# A minibinder for the antitoxin HigA

The target is HigA, an HTH-type transcriptional regulator and antitoxin from Planctomycetia: MSAKTKFGLKAKDRDSYLELIQLFPLASIKSEAHLAEAQRVIDELSARENLDDGEGMYLDALSDLIEVYEDLHHKIESASDADLLRHLMDSKGVTQADVHRGTGLPKSTISEVLAGKKPFSRKMIRELAQFFNVDVSILTVNL

The starting design is a minibinder of 81 residues: MSIEERIEEAVDEVIDLRIKLEKSDELDRRKRYHFRFVFHMKKLKKLVEESGEDNPAVRAFLEIMEEKAPEFKEEIEEESQ

Here is the predicted structure of the unmutated complex.
């Protein structure tokens, strides 16, 4: 295997990654006490301004392990498509009629989304992102 | 995996993290999603530079997200008060 894998690290970044492994191993989180320690590690390292790629990879992986535990024990409600659309309209000062004119989406479709009766479609996401001049990630809730 | 496929995967990661950040109201989760968002944004930027190709949609995406990143950091810092 060549040294060029898409998930490999340069030597100095590898040293940072391995140092963090030695200090706080990446392992399944099985308790609230372990979760609290893991979050403290996140807080301490993420407060630094310039993390290298090894540190970033470690923290990204640790965050995944934390999320697995949290999803089993501490579910969080997601904002709806309706809430996101309403937020964008309020922040930009536009009405449903403005959205209709700017996107071509039927007024009934806009109304149904705001009422929580209809999720965003992929077509709607592209048109809304263009109209609001925002990234598509704001709008991609249930694709 | 091609550079284009790696870019698409990185875009998907950034989108997912942005959604999680927007949808979460618990401070520790928001801190982690924000950090990961910044990290994966930097990764995406490097991939786009490596490609050398003109990717206007991805460049527009990056510009929007880079403008928003400081705002997210400030929101989380205020929540920590």
């Amino acid at each position: 295997m060549s040294a060029k894998t898409k998930f490999g690290l340069k030597a100095k970044d590898r040293d940072s990654y391995l140092e963090l492994i030695q200090l706080f191993p990446l392992a399944s989180i099985k308790s609230e006490a372990h979760l609290a320690e893991a979050q403290r590690v996140i807080d301490e390292l993420s407060a630094r301004e310039n993390l290298d790629d090894g540190e970033g990879m470690y923290l990204d992986a640790l965050s995944d392990l934390i999320e697995v535990y949290e999803d089993l024990h501490h579910k969080i409600e997601s904002a709806s498509d309706a809430d996101l659309l309403r937020h964008l309209m309020d922040s930009k000062g536009v009405t449903q009629a403005d959205v209709h004119r700017g996107t071509g989406l039927p007024k009934s479709t806009i109304s149904e989304v705001l009422a929580g009766k209809k999720p965003f479609s992929r077509k709607m996401i592209r048109e809304l992102a263009q109209f609001f001049n925002v990234d598509v990630s704001i709008l991609t809730v249930n694709l | 995996m091609s550079i284009e496929e790696r870019i698409e995967e990185a875009v998907d990661e950034v989108i997912d993290l942005r959604i999680k950040l927007e949808k979460s109201d618990e401070l520790d989760r928001r801190k982690r999603y924000h950090f990961r968002f910044v990290f994966h944004m930097k990764k995406l930027k490097k991939l786009v530079e490596e490609s050398g190709e003109d990717n206007p949609a991805v460049r527009a995406f990056l510009e929007i997200m880079e403008e928003k990143a400081p705002e997210f950091k400030e929101e989380i810092e205020e929540e920590s008060q």

The site is mostly helical and strongly acidic. Target D43, D53, D60, D64, E67, E70 and D71 lie among the nonpolar side chains of target I42, L51, L59 and I66. The binder meets this surface mainly with its second helix, where R29, R32 and R36 form salt bridges and F35 and F39 lie against target G56 and its neighbours.

Every structure and every effect on binding described here comes from computation, and none has been measured. Each candidate is made by editing the incumbent, the best binder so far, and is judged against it.

## E22K and K42W

The candidate carrying E22K and K42W is predicted to bind more weakly than the starting design. Neither E22 on the binder's first helix nor K42 on its second has a lasting target contact, and the edited binder cannot be placed reliably. The contacts leave this loss unexplained.

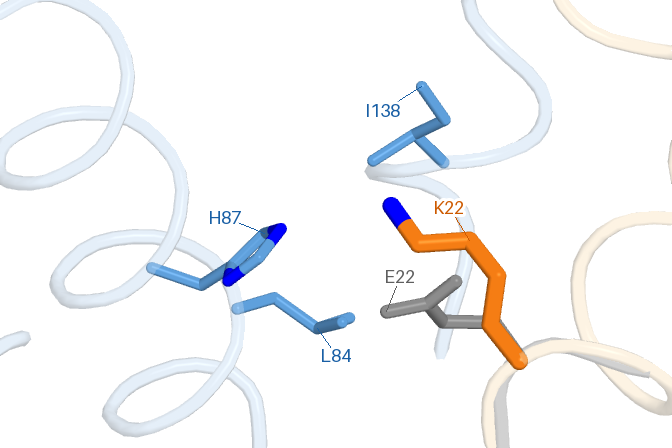
E22K, laid onto the earlier pose near target L84, H87 and I138, with the old side chain gray, the new one orange and target residues blue. Throughout, dashed lines are the polar contacts of just the one model drawn; the text follows the consensus of the predictions, so the two can differ.

## R18T, E26K and R29L

Together, R18T, E26K and R29L give a predicted loss. Binder R18, on the first helix, has no regular partner, and the loop edit removes an acid close to target E70, which in principle relieves repulsion. Leucine, however, cannot replace the salt bridges from R29 to target E70 and D71. That cost may dominate, although there is no dependable model of the complex to show it.

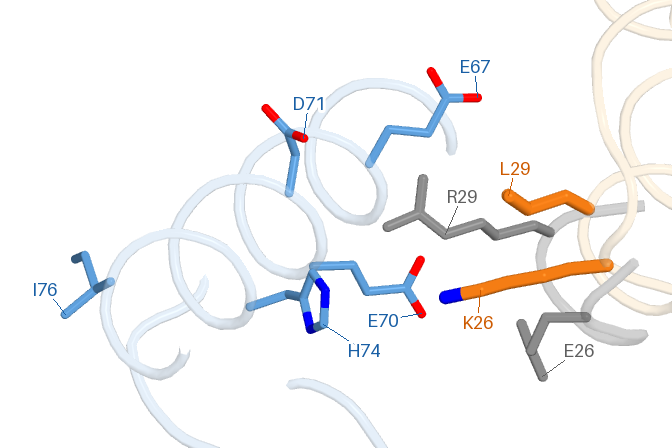
R29L and E26K, with target E67, E70, D71 and H74.

## M1Q, H40R and K42F

With M1Q, H40R and K42F, predicted binding is weaker. The binder's terminal M1 only grazes target K6 and its K42 is unengaged, but H40 hydrogen-bonds to target D60. Arginine suits that acid in charge, yet may be too long for the space. The candidate's placement is uncertain, and no single edit can be blamed.

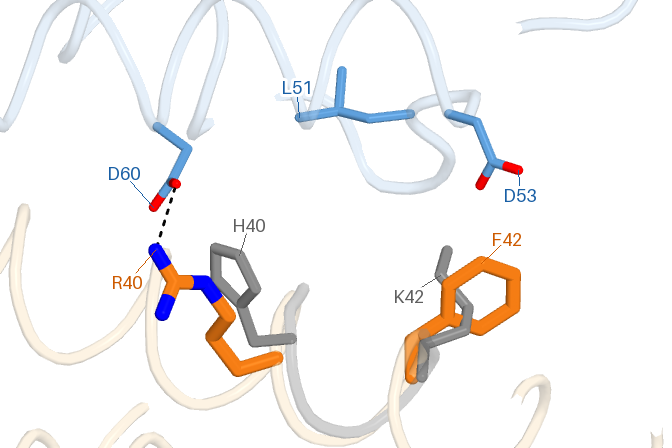
H40R and K42F, with target L51, D53 and D60.

## R29Q and R32Q

The edits R29Q and R32Q bring a large predicted loss. In the incumbent both arginines pair with target E70, and R32 also hydrogen-bonds to target Q39 while lying across I42, S63 and I66. Glutamine can hydrogen-bond but is shorter and neutral. The missing reach and charge probably explain why no convincing complex emerges.

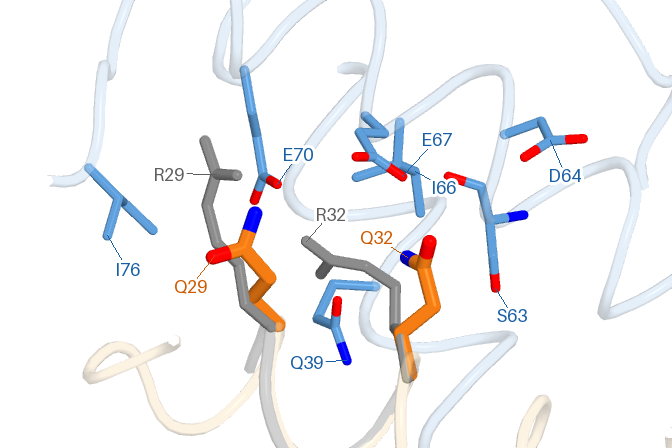
R32Q and R29Q, laid onto the earlier pose near target Q39, S63, I66, E67 and E70.

## E9R and R36Y

Combining E9R with R36Y yields a candidate predicted to bind far more weakly. Binder E9, on the first helix, makes no persistent contact, whereas R36 bridges to target D60, D64 and E67. A neutral tyrosine cannot balance that cluster of acids, making it the likelier cause, though the new binding geometry is unresolved. The starting design remains the incumbent.

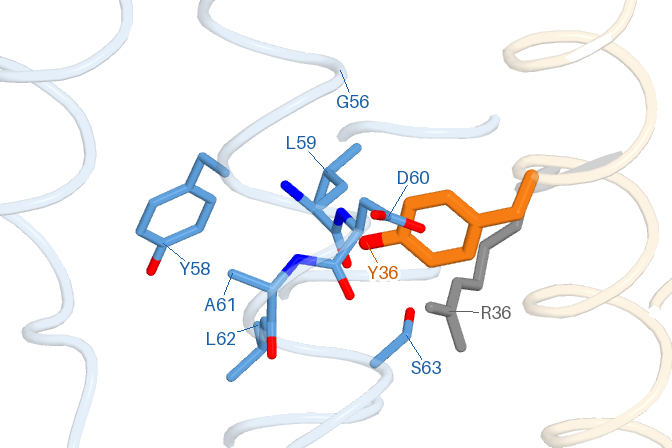
R36Y, laid onto the earlier pose near target G56, L59, D60 and S63.

## D25S, F35V and H40Y

The set D25S, F35V and H40Y produces a predicted gain and is carried forward. Binder loop position 25 has no stable contact before or after. V35 keeps the packing against target S46 and L59 but gives up L51 and G56, while Y40 hydrogen-bonds to target D60 and rests against it, as histidine does.

The binder also shifts. Its K42 gains hydrogen bonds to target N50 and the E49 backbone, its K43 pairs with target D53, and its K20 parts from target E67. The smaller valine may permit this reseating, but the credit belongs to the edits as a group.

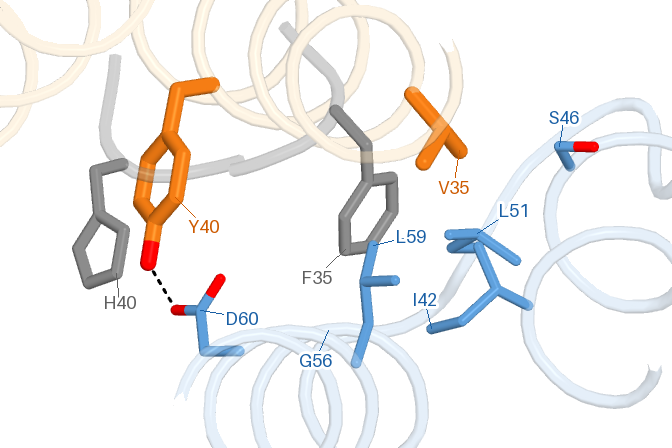
F35V and H40Y, with target S46, L51, G56, L59 and D60.

## E22F and K31R

Introducing E22F and K31R leaves predicted binding about the same, so the incumbent stays. In a shifted pose, binder F22 reaches target L84 and H87, while R31 loses the faint contact that lysine has with target Q39 and D43. The effects may cancel, or both may be negligible.

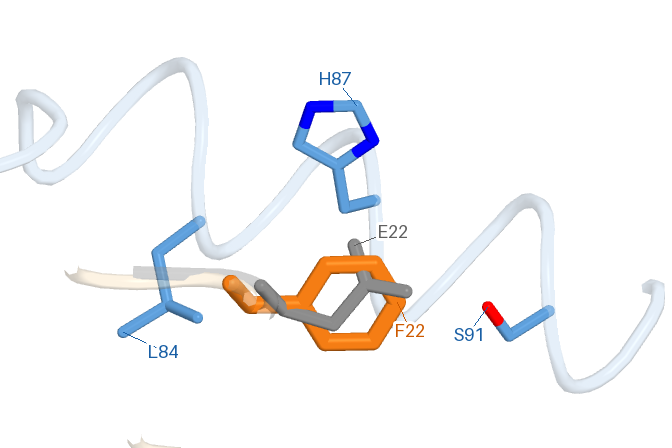
E22F, with the old binder laid onto the new pose near target L84, H87 and S91.

## E22D, R36H and Y40F

A large predicted loss follows from E22D, R36H and Y40F. Binder position 22 stays unengaged. H36 hydrogen-bonds to target D60 but lacks arginine's salt bridges to D60 and D64, and F40 has no hydroxyl to offer D60. As the binder moves, its R32 gives up target Q39 and pairs with E67, and its K43 leaves target D53. Poorer polar pairing around target D60 is a plausible cause.

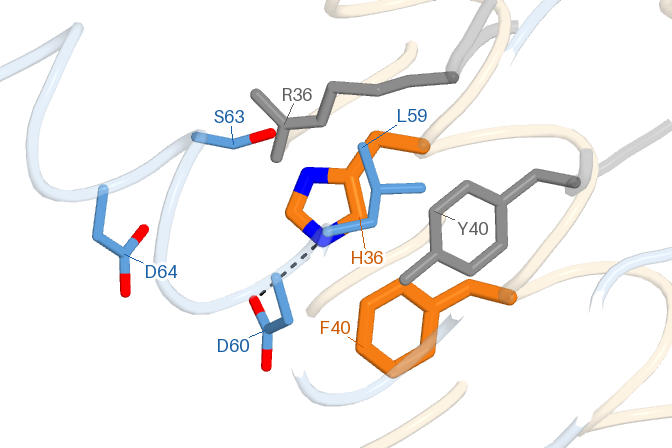
R36H and Y40F, with target L59, D60, S63 and D64.

## E9D and D12R

The edits E9D and D12R make no appreciable difference to predicted binding and are not kept. The pose shifts, but neither first-helix position holds on to the target before or after. Extra positive charge seems to offer little when it has no partner.

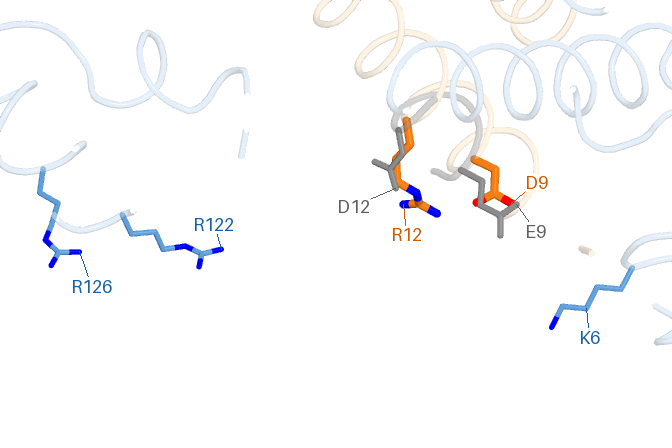
D12R and E9D, with target K6, R122 and R126.

## I19S and K46R

With I19S and K46R, the candidate is predicted to bind more tightly and becomes the incumbent. Binder position 19, on the first helix, has no lasting contact in either form. K46 has none in the previous incumbent, but in the adjusted pose R46 forms a salt bridge with target D53, taking over from binder K43. Arginine's longer reach and broad charged group may serve that acid better, though an indirect contribution from I19S cannot be excluded.

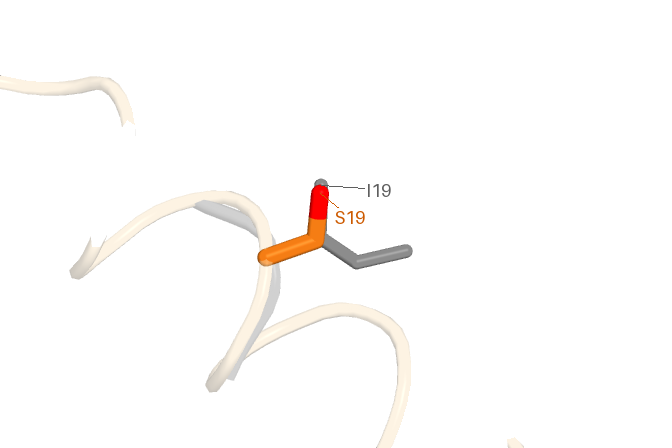
I19S, with the old binder laid onto the new pose and no target residue near enough to draw.

## D28S, R29L and K43H

The combination of D28S, R29L and K43H is predicted to bind far more weakly. In the incumbent, D28 rests against target Q39, K43 only brushes target D53, and R29 pairs with target E67, E70 and D71. The candidate has no trustworthy pose. R29L again accompanies a loss, which suggests that these acids need a positive partner, although the edit is not tested alone.

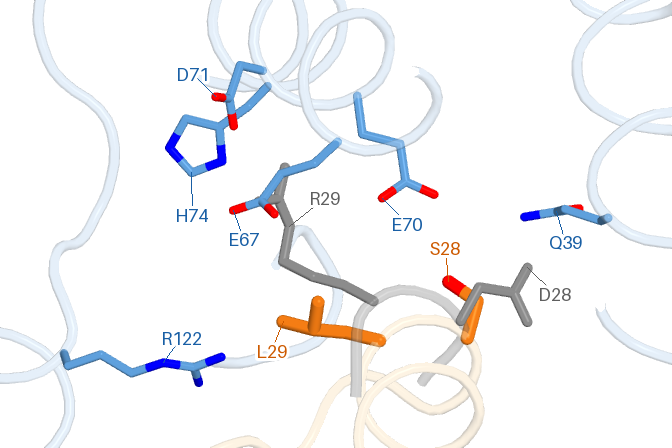
R29L and D28S, with target Q39, E67, E70 and D71.

## V35R and R36T

Pairing V35R with R36T causes a large predicted loss. In effect, the binder's arginine moves back one residue, from the position facing target D60 and D64 to one facing target S46 and L59. One step turns a side chain about 100 degrees around a helix, so the charge probably misses its partners and crowds a spot that suits valine. No reliable structure is available to confirm this.

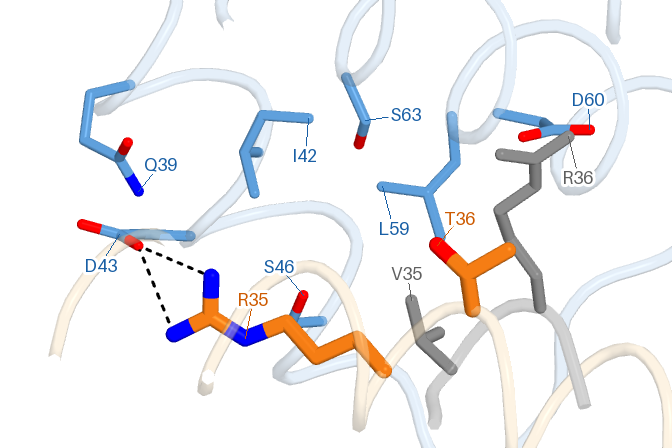
V35R and R36T, with target D43, S46, L59, D60 and S63.

## F39Y and K42N

The edits F39Y and K42N deliver a predicted gain, and both pass into the incumbent. Binder Y39 preserves the ring's packing against target L51 and G56, and adds packing and a hydrogen bond with target D53. Binder N42 keeps a hydrogen bond to target N50 but loses the one to the E49 backbone. The new hydroxyl, placed where nonpolar surface meets an acid, is an attractive explanation, though the two edits are not separated.

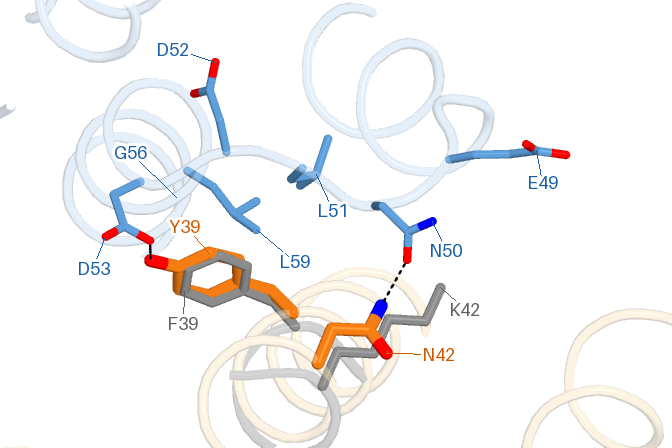
F39Y and K42N, with target E49, N50, L51, D53 and G56.

## E26R and R32M

The candidate with E26R and R32M is predicted to bind more weakly. Binder R26 removes the like charge near target E70 but only skims the surface. M32 retains packing against target I42, S63 and I66 and touches E67, yet lacks arginine's hydrogen bond to Q39 and salt bridge to E70.

Elsewhere, binder D28 picks up a hydrogen bond to target Q39, while R29 and R36 lose their bridges to target E67 and D64, respectively. Packing alone appears insufficient at position 32.

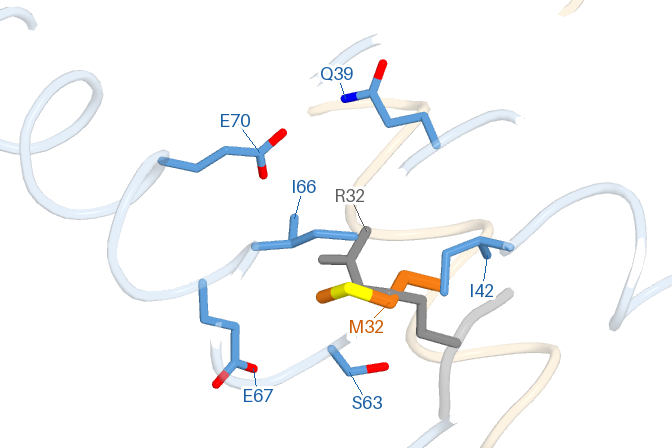
R32M, with target Q39, I42, S63, I66, E67 and E70.

## M1W and R36W

For M1W and R36W, the predicted loss is large. Binder W1 lies against target K6. W36 keeps the packing with target L59, D60 and S63 and hydrogen-bonds to D60, but the salt bridges to D60 and D64 disappear. Binder R29 also loses its bridges to target E67 and D71 while settling against E70, and binder K20 pairs with target E67. The result suggests that bulk and a hydrogen bond cannot stand in for charge at position 36.

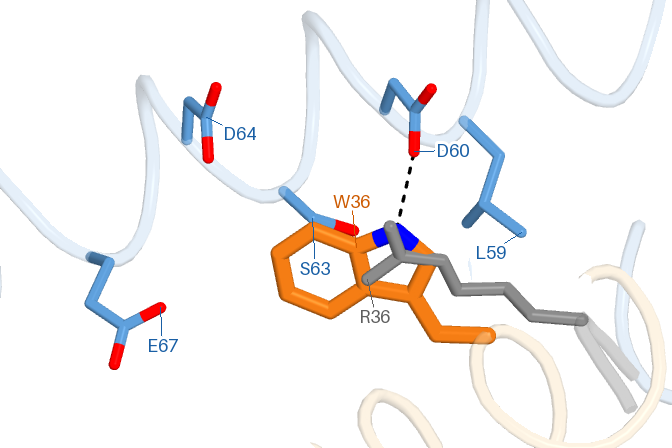
R36W, with target L59, D60, S63, D64 and E67.

## D28T, R29N and R32E

Carrying D28T, R29N and R32E, the binder is predicted to bind far more weakly. The edits alter a residue touching target Q39, remove both arginines that pair with target E70, and put an acid in place of one. Lost attraction and added repulsion probably combine, although the candidate finds no well-defined position on the target.

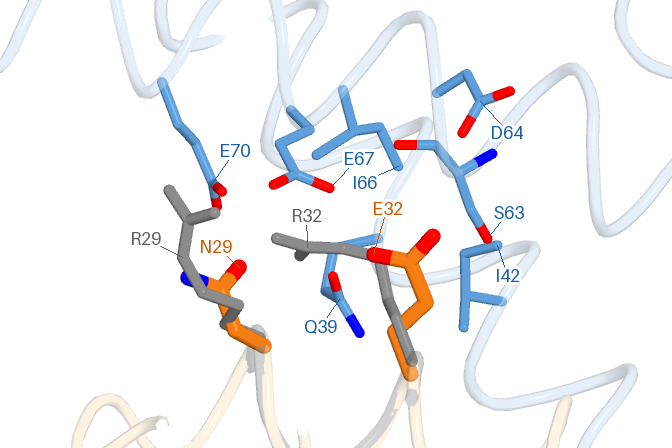
R32E and R29N, laid onto the earlier pose near target Q39, I42, I66, E67 and E70.

## R36G and Y39L

The pair R36G and Y39L leads to a large predicted loss. Glycine leaves no side chain for target D60 and D64 and tends to destabilize a helix, while leucine cannot reproduce tyrosine's hydrogen bond to target D53. Either edit could contribute, and the modelled complex is too uncertain to distinguish them.

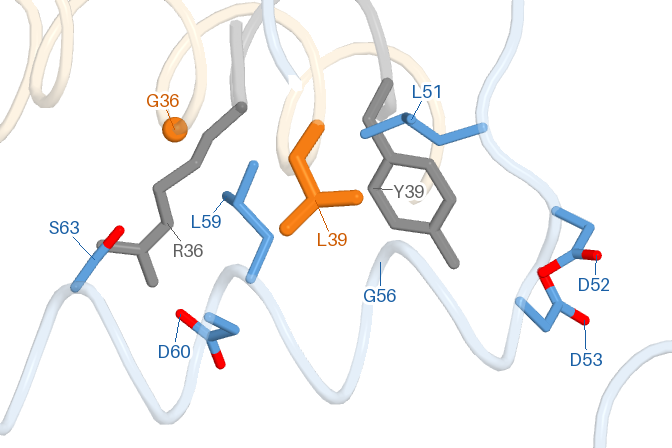
Y39L and R36G, with target L51, D53, G56, L59 and D60.

## R32S and Y33W

With R32S and Y33W, predicted binding is much weaker, and the incumbent stands. Binder W33 keeps tyrosine's hydrogen bond to target E67 and adds packing there. S32, however, scarcely reaches target I42 and S63 and loses Q39, I66 and E70. Binder K20 replaces R29 as the salt-bridge partner of target E67, and binder D28 comes near the like charge of target E70. Shortening residue 32 is the more probable cause.

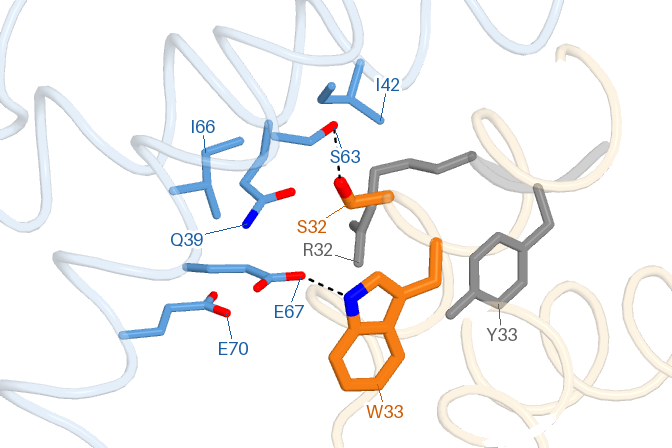
R32S and Y33W, with target Q39, I42, S63, I66, E67 and E70.

## The final design

The best design is the incumbent established by F39Y and K42N, which also carries I19S, D25S, F35V, H40Y and K46R. It is predicted to bind far more tightly than the start, and its interface is modelled with confidence.

Its sequence is: MSIEERIEEAVDEVIDLRSKLEKSSELDRRKRYHVRFVYYMNKLKRLVEESGEDNPAVRAFLEIMEEKAPEFKEEIEEESQ

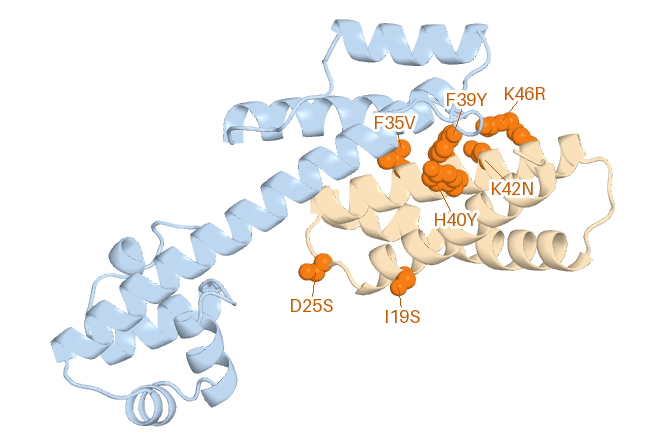
The whole final complex, with the target pale blue, the binder pale orange and side chains that differ from the start as orange spheres.

## What HigA wants from a binder

The predictions favor a helix that presents arginines directly to the target's acids. Binder R29 serves target E67, E70 and D71. Binder R32 links target Q39 and E70 while covering I42, S63 and I66, and binder R36 pairs with target D60 and D64. Every candidate that replaces one of these arginines shows a predicted loss, though always in the company of other edits. Binder K31 and Y33 lend support at target D43 and E67, respectively.

Further along the helix, the favored combination has a compact nonpolar residue at 35 against target S46 and L59, and tyrosines at 39 and 40 that both pack and hydrogen-bond, at target D53 and D60. A hydrogen-bonding side chain at 42 meets target N50, and an arginine at 46 pairs with target D53.

The predictions argue against neutral or acidic replacements for the central arginines, even those that preserve packing, and against moving the charge at 36 to its neighbour at 35. Added positive charge or nonpolar contact on the first helix brings no evident benefit in the combinations tried. On this surface, charge appears to help where it can reach a particular acid.